Engineer: How does an antibody grip a surface that mixes hydrophobic patches with acidic and basic side chains? The target is the minor capsid protein of Ligilactobacillus, possibly one domain of it.

Target: MIDLEERLQEAITSANLDLPTELYSGYLSGLDTPELRLMLLPGSQTIEEDMVGNKTRQFLAEVRMRDDDESRIQDTLYKIASFLDSEAFNLQSGNSSFTFTDLTITDFPHLIYADEGGKLIYTLDFSLTVDTYANGKD

Starting antibody Fv: VH: EVKLVESGGGLVQPGGSLKLSCAASGITFSESWMSWVRQTPEKRLEWVAYISTIGSVAYYPDTVKGRFTISRDNAKNSLYLQMSSLRSEDTAMYYCARLGLLKGSDYDEDVWGAGTTVTVSS VL: DIQMTQSPSSLSASLGGKVTITCKASQDIDGYLAWYQHKPGKGPRLLIQYASILQPDIPSRFTGSGSGRDYSFSISNLEPEDIAIYYCLQYLDGFTFGGGTQLEIK

Structure prediction before any mutation:
């Protein structure tokens, strides 16, 4: 099993970004503010595959924040974006399931939802390019 | 194989209490958010509780908040729903679920149990 | 709260036919919509997520589409195993199921 999402969540959490709430992998509850969530999206793409089944793959990901304080959303998500976009950013698999190649911000923080109660959801969208291995689990 | 098995349902009087259990196998339970969802006799599905991986946060809709408590024991791969002050409208089939929405194909899929029935009646 | 209106509440169709079920959200949900199948004695089964992404091992005769507030789900080449209740679920902000659609095959 690829451990990409877990390593990504750990990297952001360990970056000392002074986040206003815990970052979890999961769904927004619709009930709390602030909420900060990381998710890999369905529909990863294989860019290349070799004859033994090793692949270069692109995963889509998002970080969503639910809050009623738009300045706090902007500050939080831009901190995360700057960390992900840094030249020093790197990920290492804990089980040799992937080798990290690149991360690209595809959409910087933007609004996707607002309700009449003043609750907002913003998303930060990015892609990760990794190499994966047909038999490279040990 | 991946499996969620609910138990603890039964007949209970209004105002009574009941504790549901869900035993998980074949999933990375301690790394998964878990949910309870119920199906009413009218065949409506309603979300009733959601809990974080280590149980540090839990969420409830207003219909059950203050009456239901979700909890987990990661050492036993078990999820629980403590229900109190039960009402007739709590009569339903209760499902344990690990939602797999927005997950990539390399991660565990969406998993639901077969459910356990709770009947709240005089 | 986001409300989901699912139509119709029941359908009857012939084997080999096609049916379409719709869900309308009270607000734009940006494609955060899933379709579930539920059969007696079993838990709900996820068929489609993110409006149109088919789950592994689900036949391609199941399709989903839509955007904004308006979403559709179709089953073509109906088989006896498709007798079930079908539900949409929004998961943009909290979780809200549609009212369900009972499919019968005559």
């Amino acid at each position: 099993m690829i451990d990409l999402e877990e390593r990504l969540q750990e990297a952001i959490t360990s970056a000392n970004l002074d986040l206003p709430t815990e970052l979890y992998s999961g769904y927004l509850s619709g009930l709390d503010t602030p909420e900060l969530r990381l998710m890999l999206l369905p529909g990863s793409q294989t860019i290349e595959e070799d004859m033994v089944g090793n692949k270069t793959r692109q995963f889509l990901a998002e970080v969503r924040m639910r809050d009623d304080d738009e300045s706090r959303i902007q500050d939080t998500l831009y901190k995360i974006a700057s960390f992900l976009d840094s030249e020093a950013f790197n990920l290492q698999s804990g089980n040799s399931s992937f080798t990290f190649t690149d991360l690209t911000i595809t959409d910087f923080p933007h609004l996707i939802y607002a309700d009449e109660g003043g609750k907002l959801i913003y998303t930060l969208d990015f892609s990760l390019t990794v190499d994966t291995y047909a038999n490279g689990k040990d | 194989e991946v499996k969620l098995v609910e138990s603890g349902g039964g007949l209970v009087q209004p105002g009574g209490s009941l504790k549901l259990s869900c035993a998980a196998s074949g999933i990375t339970f301690s790394e998964s958010w878990m949910s309870w969802v119920r199906q009413t006799p009218e065949k409506r599905l309603e979300w009733v509780a959601y809990i974080s991986t280590i149980g540090s946060v839990a969420y409830y809709p207003d219909t059950v908040k203050g009456r239901f408590t979700i909890s987990r024991d990661n050492a036993k791969n078990s999820l629980y729903l403590q229900m109190s002050s039960l009402r007739s409208e709590d009569t339903a089939m209760y499902y344990c679920a690990r939602l797999g929405l927005l997950k990539g194909s390399d991660y565990d899929e969406d998993v639901w149990g077969a459910g356990t029935t709770v009947t709240v009646s005089s | 709260d986001i409300q989901m209106t699912q139509s119709p509440s029941s359908l009857s169709a012939s084997l080999g036919g096609k049916v379409t079920i719709t869900c309308k959200a009270s607000q734009d949900i940006d494609g955060y919509l899933a379709w579930y199948q539920h059969k007696p004695g079993k838990g709900p089964r996820l068929l489609i997520q993110y409006a149109s992404i088919l789950q592994p091992d689900i036949p391609s005769r199941f399709t989903g589409s839509g955007s904004g507030r308006d979403y559709s789900f179709s089953i073509s080449n109906l088989e006896p195993e498709d007798i079930a209740i079908y539900y949409c679920l929004q998961y943009l902000d909290g979780f809200t199921f549609g009212g369900g659609t009972q499919l019968e095959i005559k």

Analyst: Every structure and binding outcome here is computed, not measured. Numbering runs sequentially along each chain, without an antibody numbering scheme.

Engineer: What do heavy-chain Y59D and light-chain Y32M do together?

Analyst: Computed binding goes down sharply. Heavy-chain Y59 lies against target S29 and D32 and hydrogen-bonds to R37, while light-chain Y32 hydrogen-bonds to target E62. The variant cannot be placed reliably, and either change could be responsible. The start remains the running best.

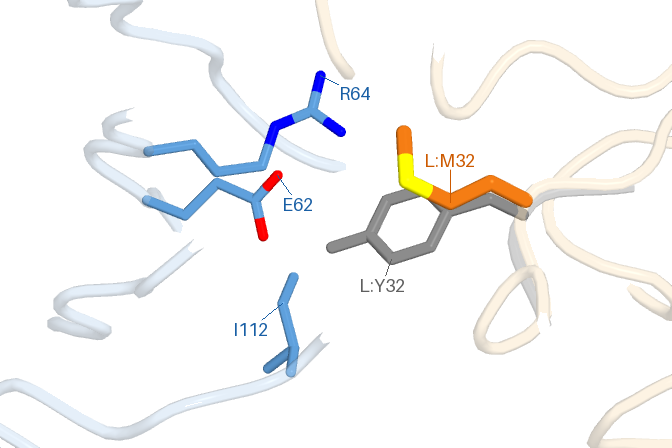
Light-chain Y32M overlaid on the earlier pose near target E62 and R64, with the old side chain gray, the new orange and target residues blue. These views use one predicted model apiece and draw its polar contacts as dashes; the text counts only contacts that most of the models share.

Engineer: And heavy-chain L102G with light-chain Y32E?

Analyst: This pair is expected to enhance affinity and becomes the running best. In CDR-H3, glycine gives up leucine's packing against target M39. In CDR-L1, glutamate trades the hydrogen bond to target E62 for a salt bridge with R64. That bridge may outweigh repulsion from E62, though neither change is tested alone.

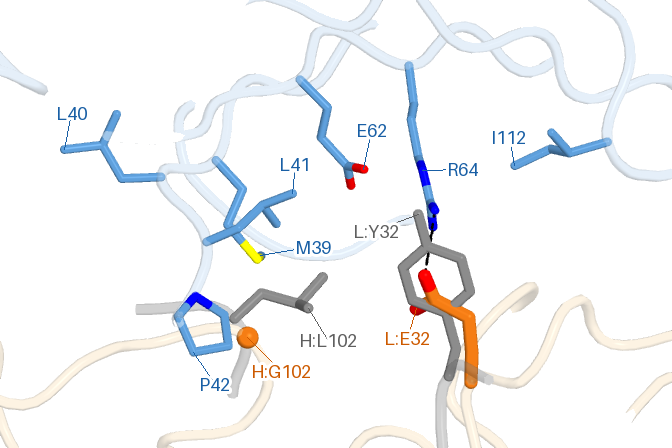
Heavy-chain L102G and light-chain Y32E near target M39, E62 and R64.

Engineer: What about heavy-chain G104Y and D106E?

Analyst: They are predicted to be tolerated, without gain, so neither stays. Tyrosine reaches target F59, where glycine only grazes P42. Glutamate keeps aspartate's salt bridge to target R57 but loses its packing against I2 and F59, so gains and losses may cancel.

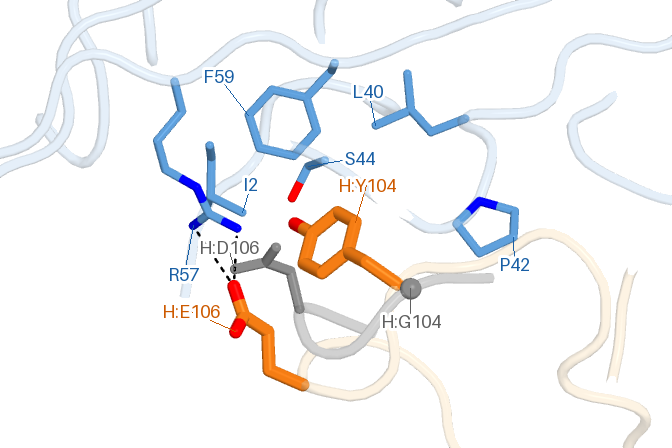
Heavy-chain G104Y and D106E near target I2, R57 and F59.

Engineer: How does heavy-chain G104K fare with light-chain G94N?

Analyst: It scores far below the running best, with no dependable pose. Light-chain G94, in CDR-L3, makes a backbone-to-backbone hydrogen bond with target L28. A side chain might disturb that close approach, but the lysine could also contribute.

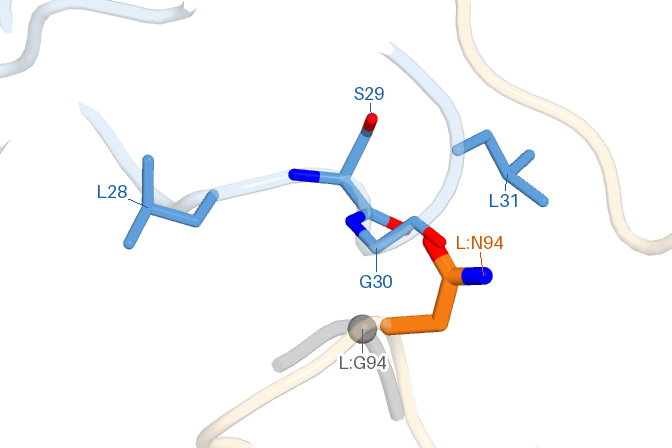
Light-chain G94N overlaid on the earlier pose beside target L28 through L31.

Engineer: Heavy-chain V57L with light-chain D30W?

Analyst: These are expected to reduce affinity greatly, and the antibody docks differently. Heavy-chain V57 rests on target Y24, whereas leucine only brushes T106 and D107. Light-chain D30 skims target R64 and I112, whereas tryptophan settles against I2 and T132. The new packing apparently cannot replace the old arrangement.

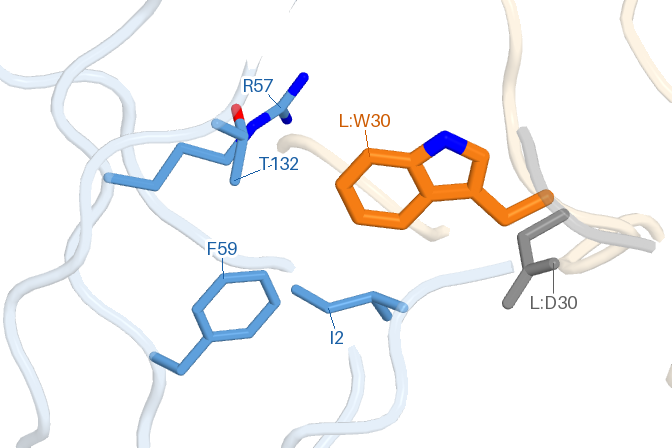
Light-chain D30W near target I2 and T132, with the old binder overlaid on the new pose.

Engineer: What happens with heavy-chain D106Y and light-chain Q27Y?

Analyst: Computed binding holds about level, and the running best stands. The heavy-chain tyrosine keeps the packing against target I2 and F59, with a hydrogen bond replacing the R57 salt bridge. The light-chain tyrosine still contacts target Y113, while the hydrogen bond moves from Y113 to the A114 backbone. Both look like even exchanges.

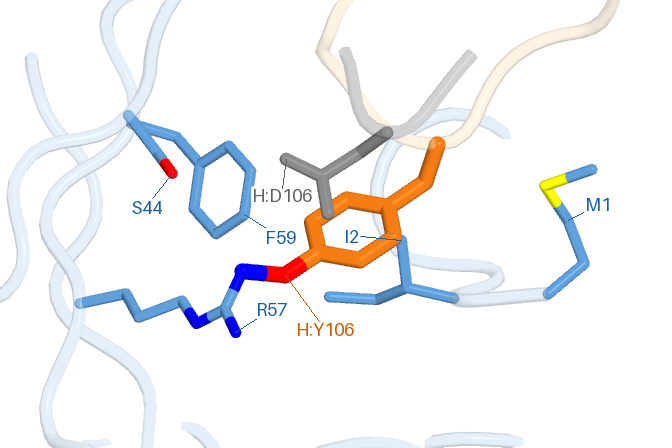
Heavy-chain D106Y near target I2, R57 and F59.

Engineer: And heavy-chain Y107T with light-chain Y50W?

Analyst: The pair is predicted to be severely damaging. Threonine loses tyrosine's packing against target I2 and L40 and scarcely reaches E5. Tryptophan keeps target P42 and adds L41, but heavy-chain W47, S56 and Y59 lose interactions with target L31, Y24 and R37, respectively, suggesting wider loosening.

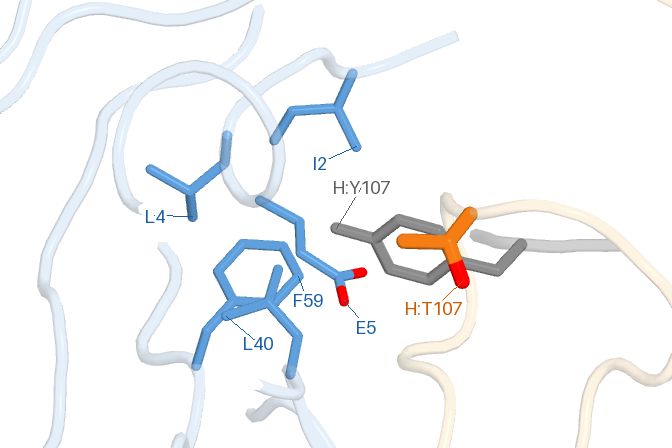
Heavy-chain Y107T near target I2, E5 and L40.

Engineer: What of heavy-chain Y59V and light-chain F95Y?

Analyst: Computed binding goes down steeply, leaving no trustworthy pose. Valine cannot supply tyrosine's hydrogen bond to target R37, and an added hydroxyl may fit poorly where light-chain F95 meets target Y27. The trial cannot separate these effects.

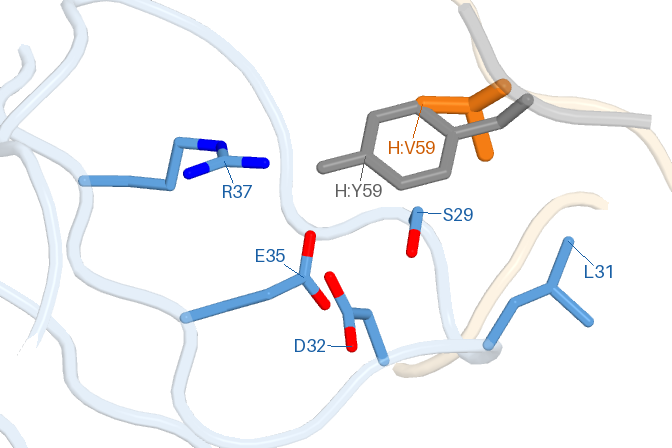
Heavy-chain Y59V overlaid on the earlier pose near target S29, D32 and R37.

Engineer: What does light-chain G94L do alone?

Analyst: It is predicted to diminish binding greatly, and no reliable pose emerges. This isolates the position: the backbone bond to target L28 probably depends on glycine's small size or conformational freedom.

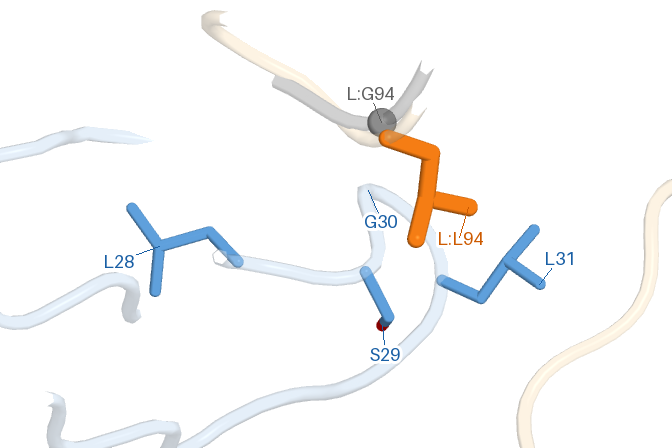
Light-chain G94L overlaid on the earlier pose beside target L28 through L31.

Engineer: Heavy-chain G104Y with light-chain E32K?

Analyst: That scores about level with the running best and is not kept. Tyrosine adds packing against target L40 and F59, while heavy-chain Y107 loses its contact with L40. Lysine bridges to target E62 but sits near R64, reversing glutamate's situation. Either charge seems to meet both attraction and repulsion here.

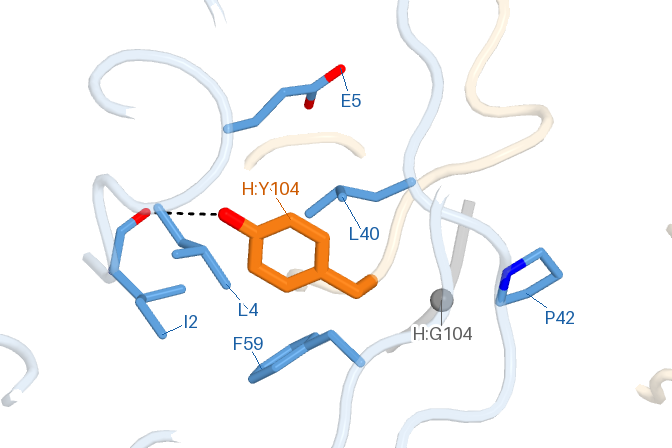
Heavy-chain G104Y near target L40, P42 and F59.

Engineer: And heavy-chain G104S by itself?

Analyst: It is predicted to boost binding and joins the running best. Where glycine only grazes target P42, serine nestles against L40 and forms a backbone-to-backbone hydrogen bond with it. Heavy-chain Y107 also gains a bond to the target I2 backbone. Serine, being less flexible, may steady CDR-H3 against the target strand.

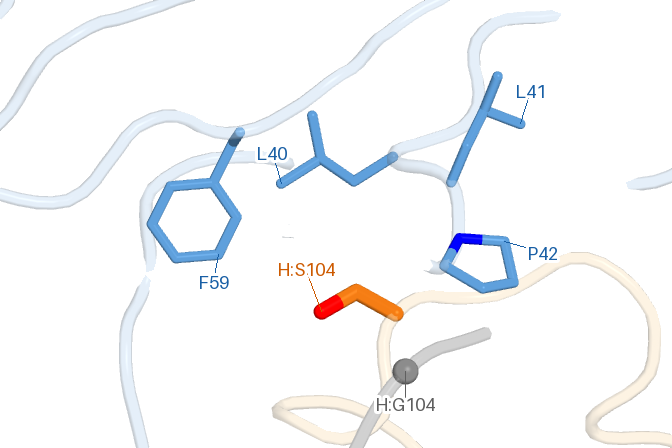
Heavy-chain G104S near target L40, L41 and P42.

Engineer: How does light-chain G94L behave on that background?

Analyst: It scores far below the running best, again without a credible pose. The heavy-chain serine apparently cannot compensate for disturbing the glycine bonded to target L28.

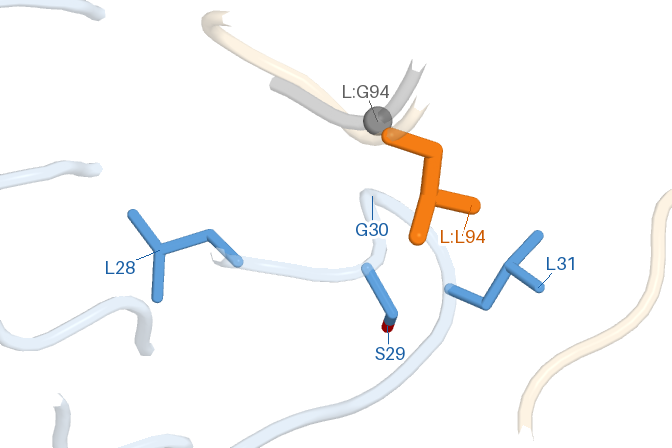
Light-chain G94L superimposed on the earlier pose near target L28, S29 and G30.

Engineer: What about heavy-chain K103E and Y107K?

Analyst: Together they are predicted to be advantageous, and both carry forward. Heavy-chain K103 lies against target Y27 and M39. Glutamate instead forms a salt bridge with target R57, hydrogen-bonds to S44, packs against L40 and F59, and pairs backbones with L40. Lysine trades tyrosine's packing and hydrogen bonds around the target's N-terminus for a salt bridge with E5.

Heavy-chain S105 gains bonds to target R57 and the I2 backbone, and heavy-chain D106 to the target L4 backbone, although some contacts with target Y24, S25 and Y27 disappear. The loop seems to rearrange, with neighbours taking over tyrosine's role, so neither change earns sole credit.

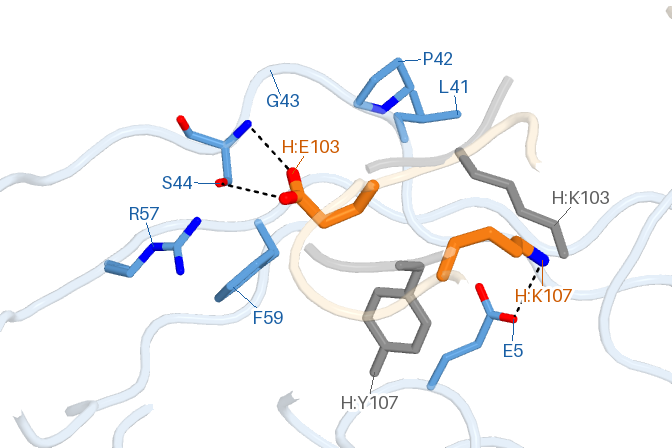
Heavy-chain K103E and Y107K near target E5, S44 and R57.

Engineer: Then heavy-chain E103F?

Analyst: It is expected to reduce affinity sharply. Phenylalanine keeps the contacts with target L40 and F59 and adds I2, but loses the bonds to S44 and R57. Heavy-chain S105 also loses its bonds to target I2 and R57. Hydrophobic packing appears a poor substitute for this polar network.

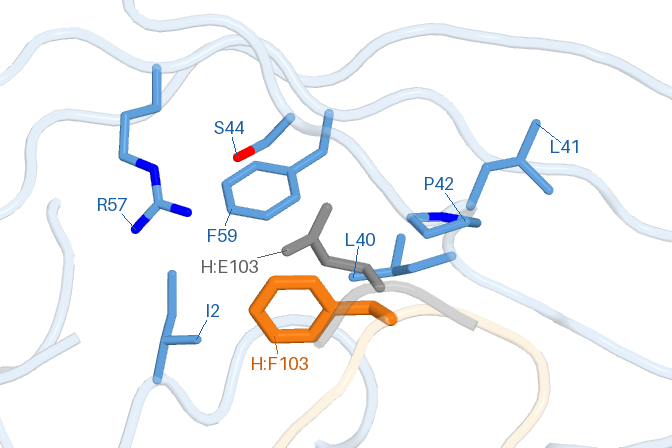
Heavy-chain E103F near target L40, S44, R57 and F59.

Engineer: What follows from light-chain Y91F?

Analyst: Computed binding goes down a long way. Only a hydroxyl is removed, and neither residue contacts the target consistently, so the contacts do not explain this result.

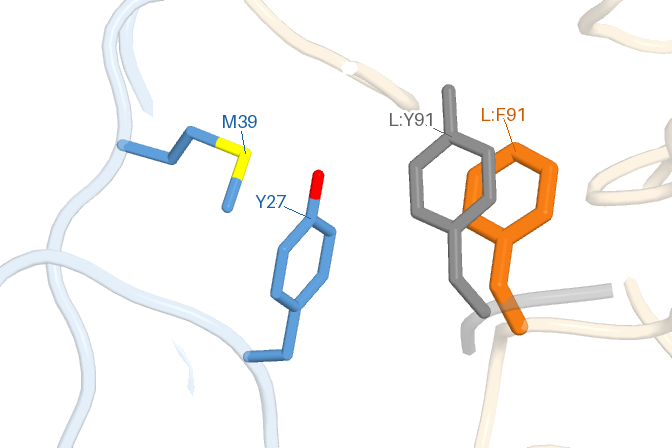
Light-chain Y91F with target Y27 and M39.

Engineer: And light-chain L92K with F95L?

Analyst: They are predicted to be strongly damaging, and the variant's placement is uncertain. The original leucine rests on target Y113 and the phenylalanine on target Y27. Adding charge at one ring or losing aromatic packing at the other could explain it.

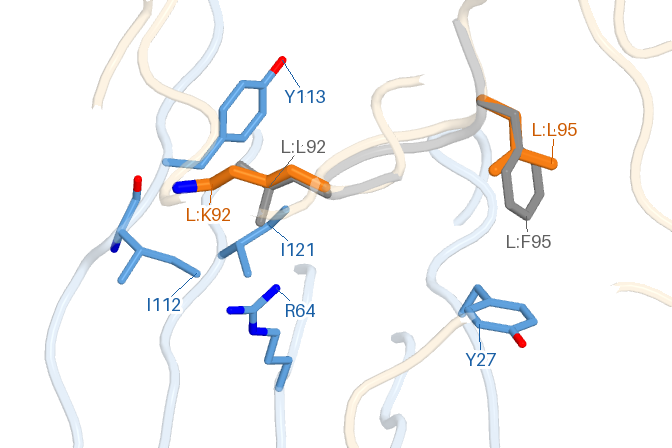
Light-chain L92K and F95L overlaid on the earlier pose near target Y27 and Y113.

Engineer: What does heavy-chain S104G do?

Analyst: The reversion scores far below the running best. Serine now only brushes target M1, and glycine has no steady contact. Yet heavy-chain E103 loses its bonds to target S44, and heavy-chain S105 its backbone bond to target I2, despite gains elsewhere. Serine probably helps by shaping the loop.

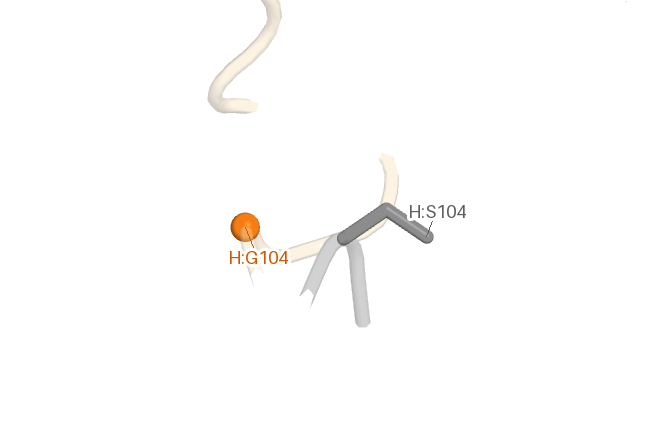
Heavy-chain S104G, with no target residue near enough to draw.

Engineer: Which design comes out best overall?

Analyst: The one carrying heavy-chain L102G, K103E, G104S and Y107K with light-chain Y32E. Its predicted binding is far above the start's, with a confidently modelled interface.

Final sequence: VH: EVKLVESGGGLVQPGGSLKLSCAASGITFSESWMSWVRQTPEKRLEWVAYISTIGSVAYYPDTVKGRFTISRDNAKNSLYLQMSSLRSEDTAMYYCARLGLGESSDKDEDVWGAGTTVTVSS VL: DIQMTQSPSSLSASLGGKVTITCKASQDIDGELAWYQHKPGKGPRLLIQYASILQPDIPSRFTGSGSGRDYSFSISNLEPEDIAIYYCLQYLDGFTFGGGTQLEIK

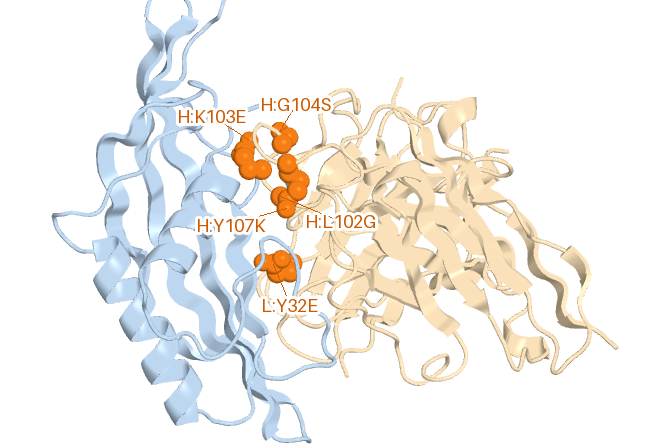
The whole final complex, with the target pale blue, the binder pale orange and side chains that differ from the start as orange spheres.

Engineer: So what does this target want from a binder?

Analyst: The predictions favor a CDR-H3 that pairs backbones with target L40 and I2 and matches nearby charges: heavy-chain E103 for target R57 and S44, heavy-chain K107 for target E5, and serine at heavy-chain 104 as likely loop support. They also favor light-chain G94 against target L28, while light-chain 32 appears to accept either charge beside target E62 and R64.

Less certainly, because those changes come in pairs, they favor aromatic heavy-chain Y59 and light-chain F95 at target R37 and Y27, and hydrophobic light-chain L92 at target Y113. They argue against bulk at light-chain 94, phenylalanine at heavy-chain 103 or light-chain 91, and assuming that a residue with little target contact is free to change.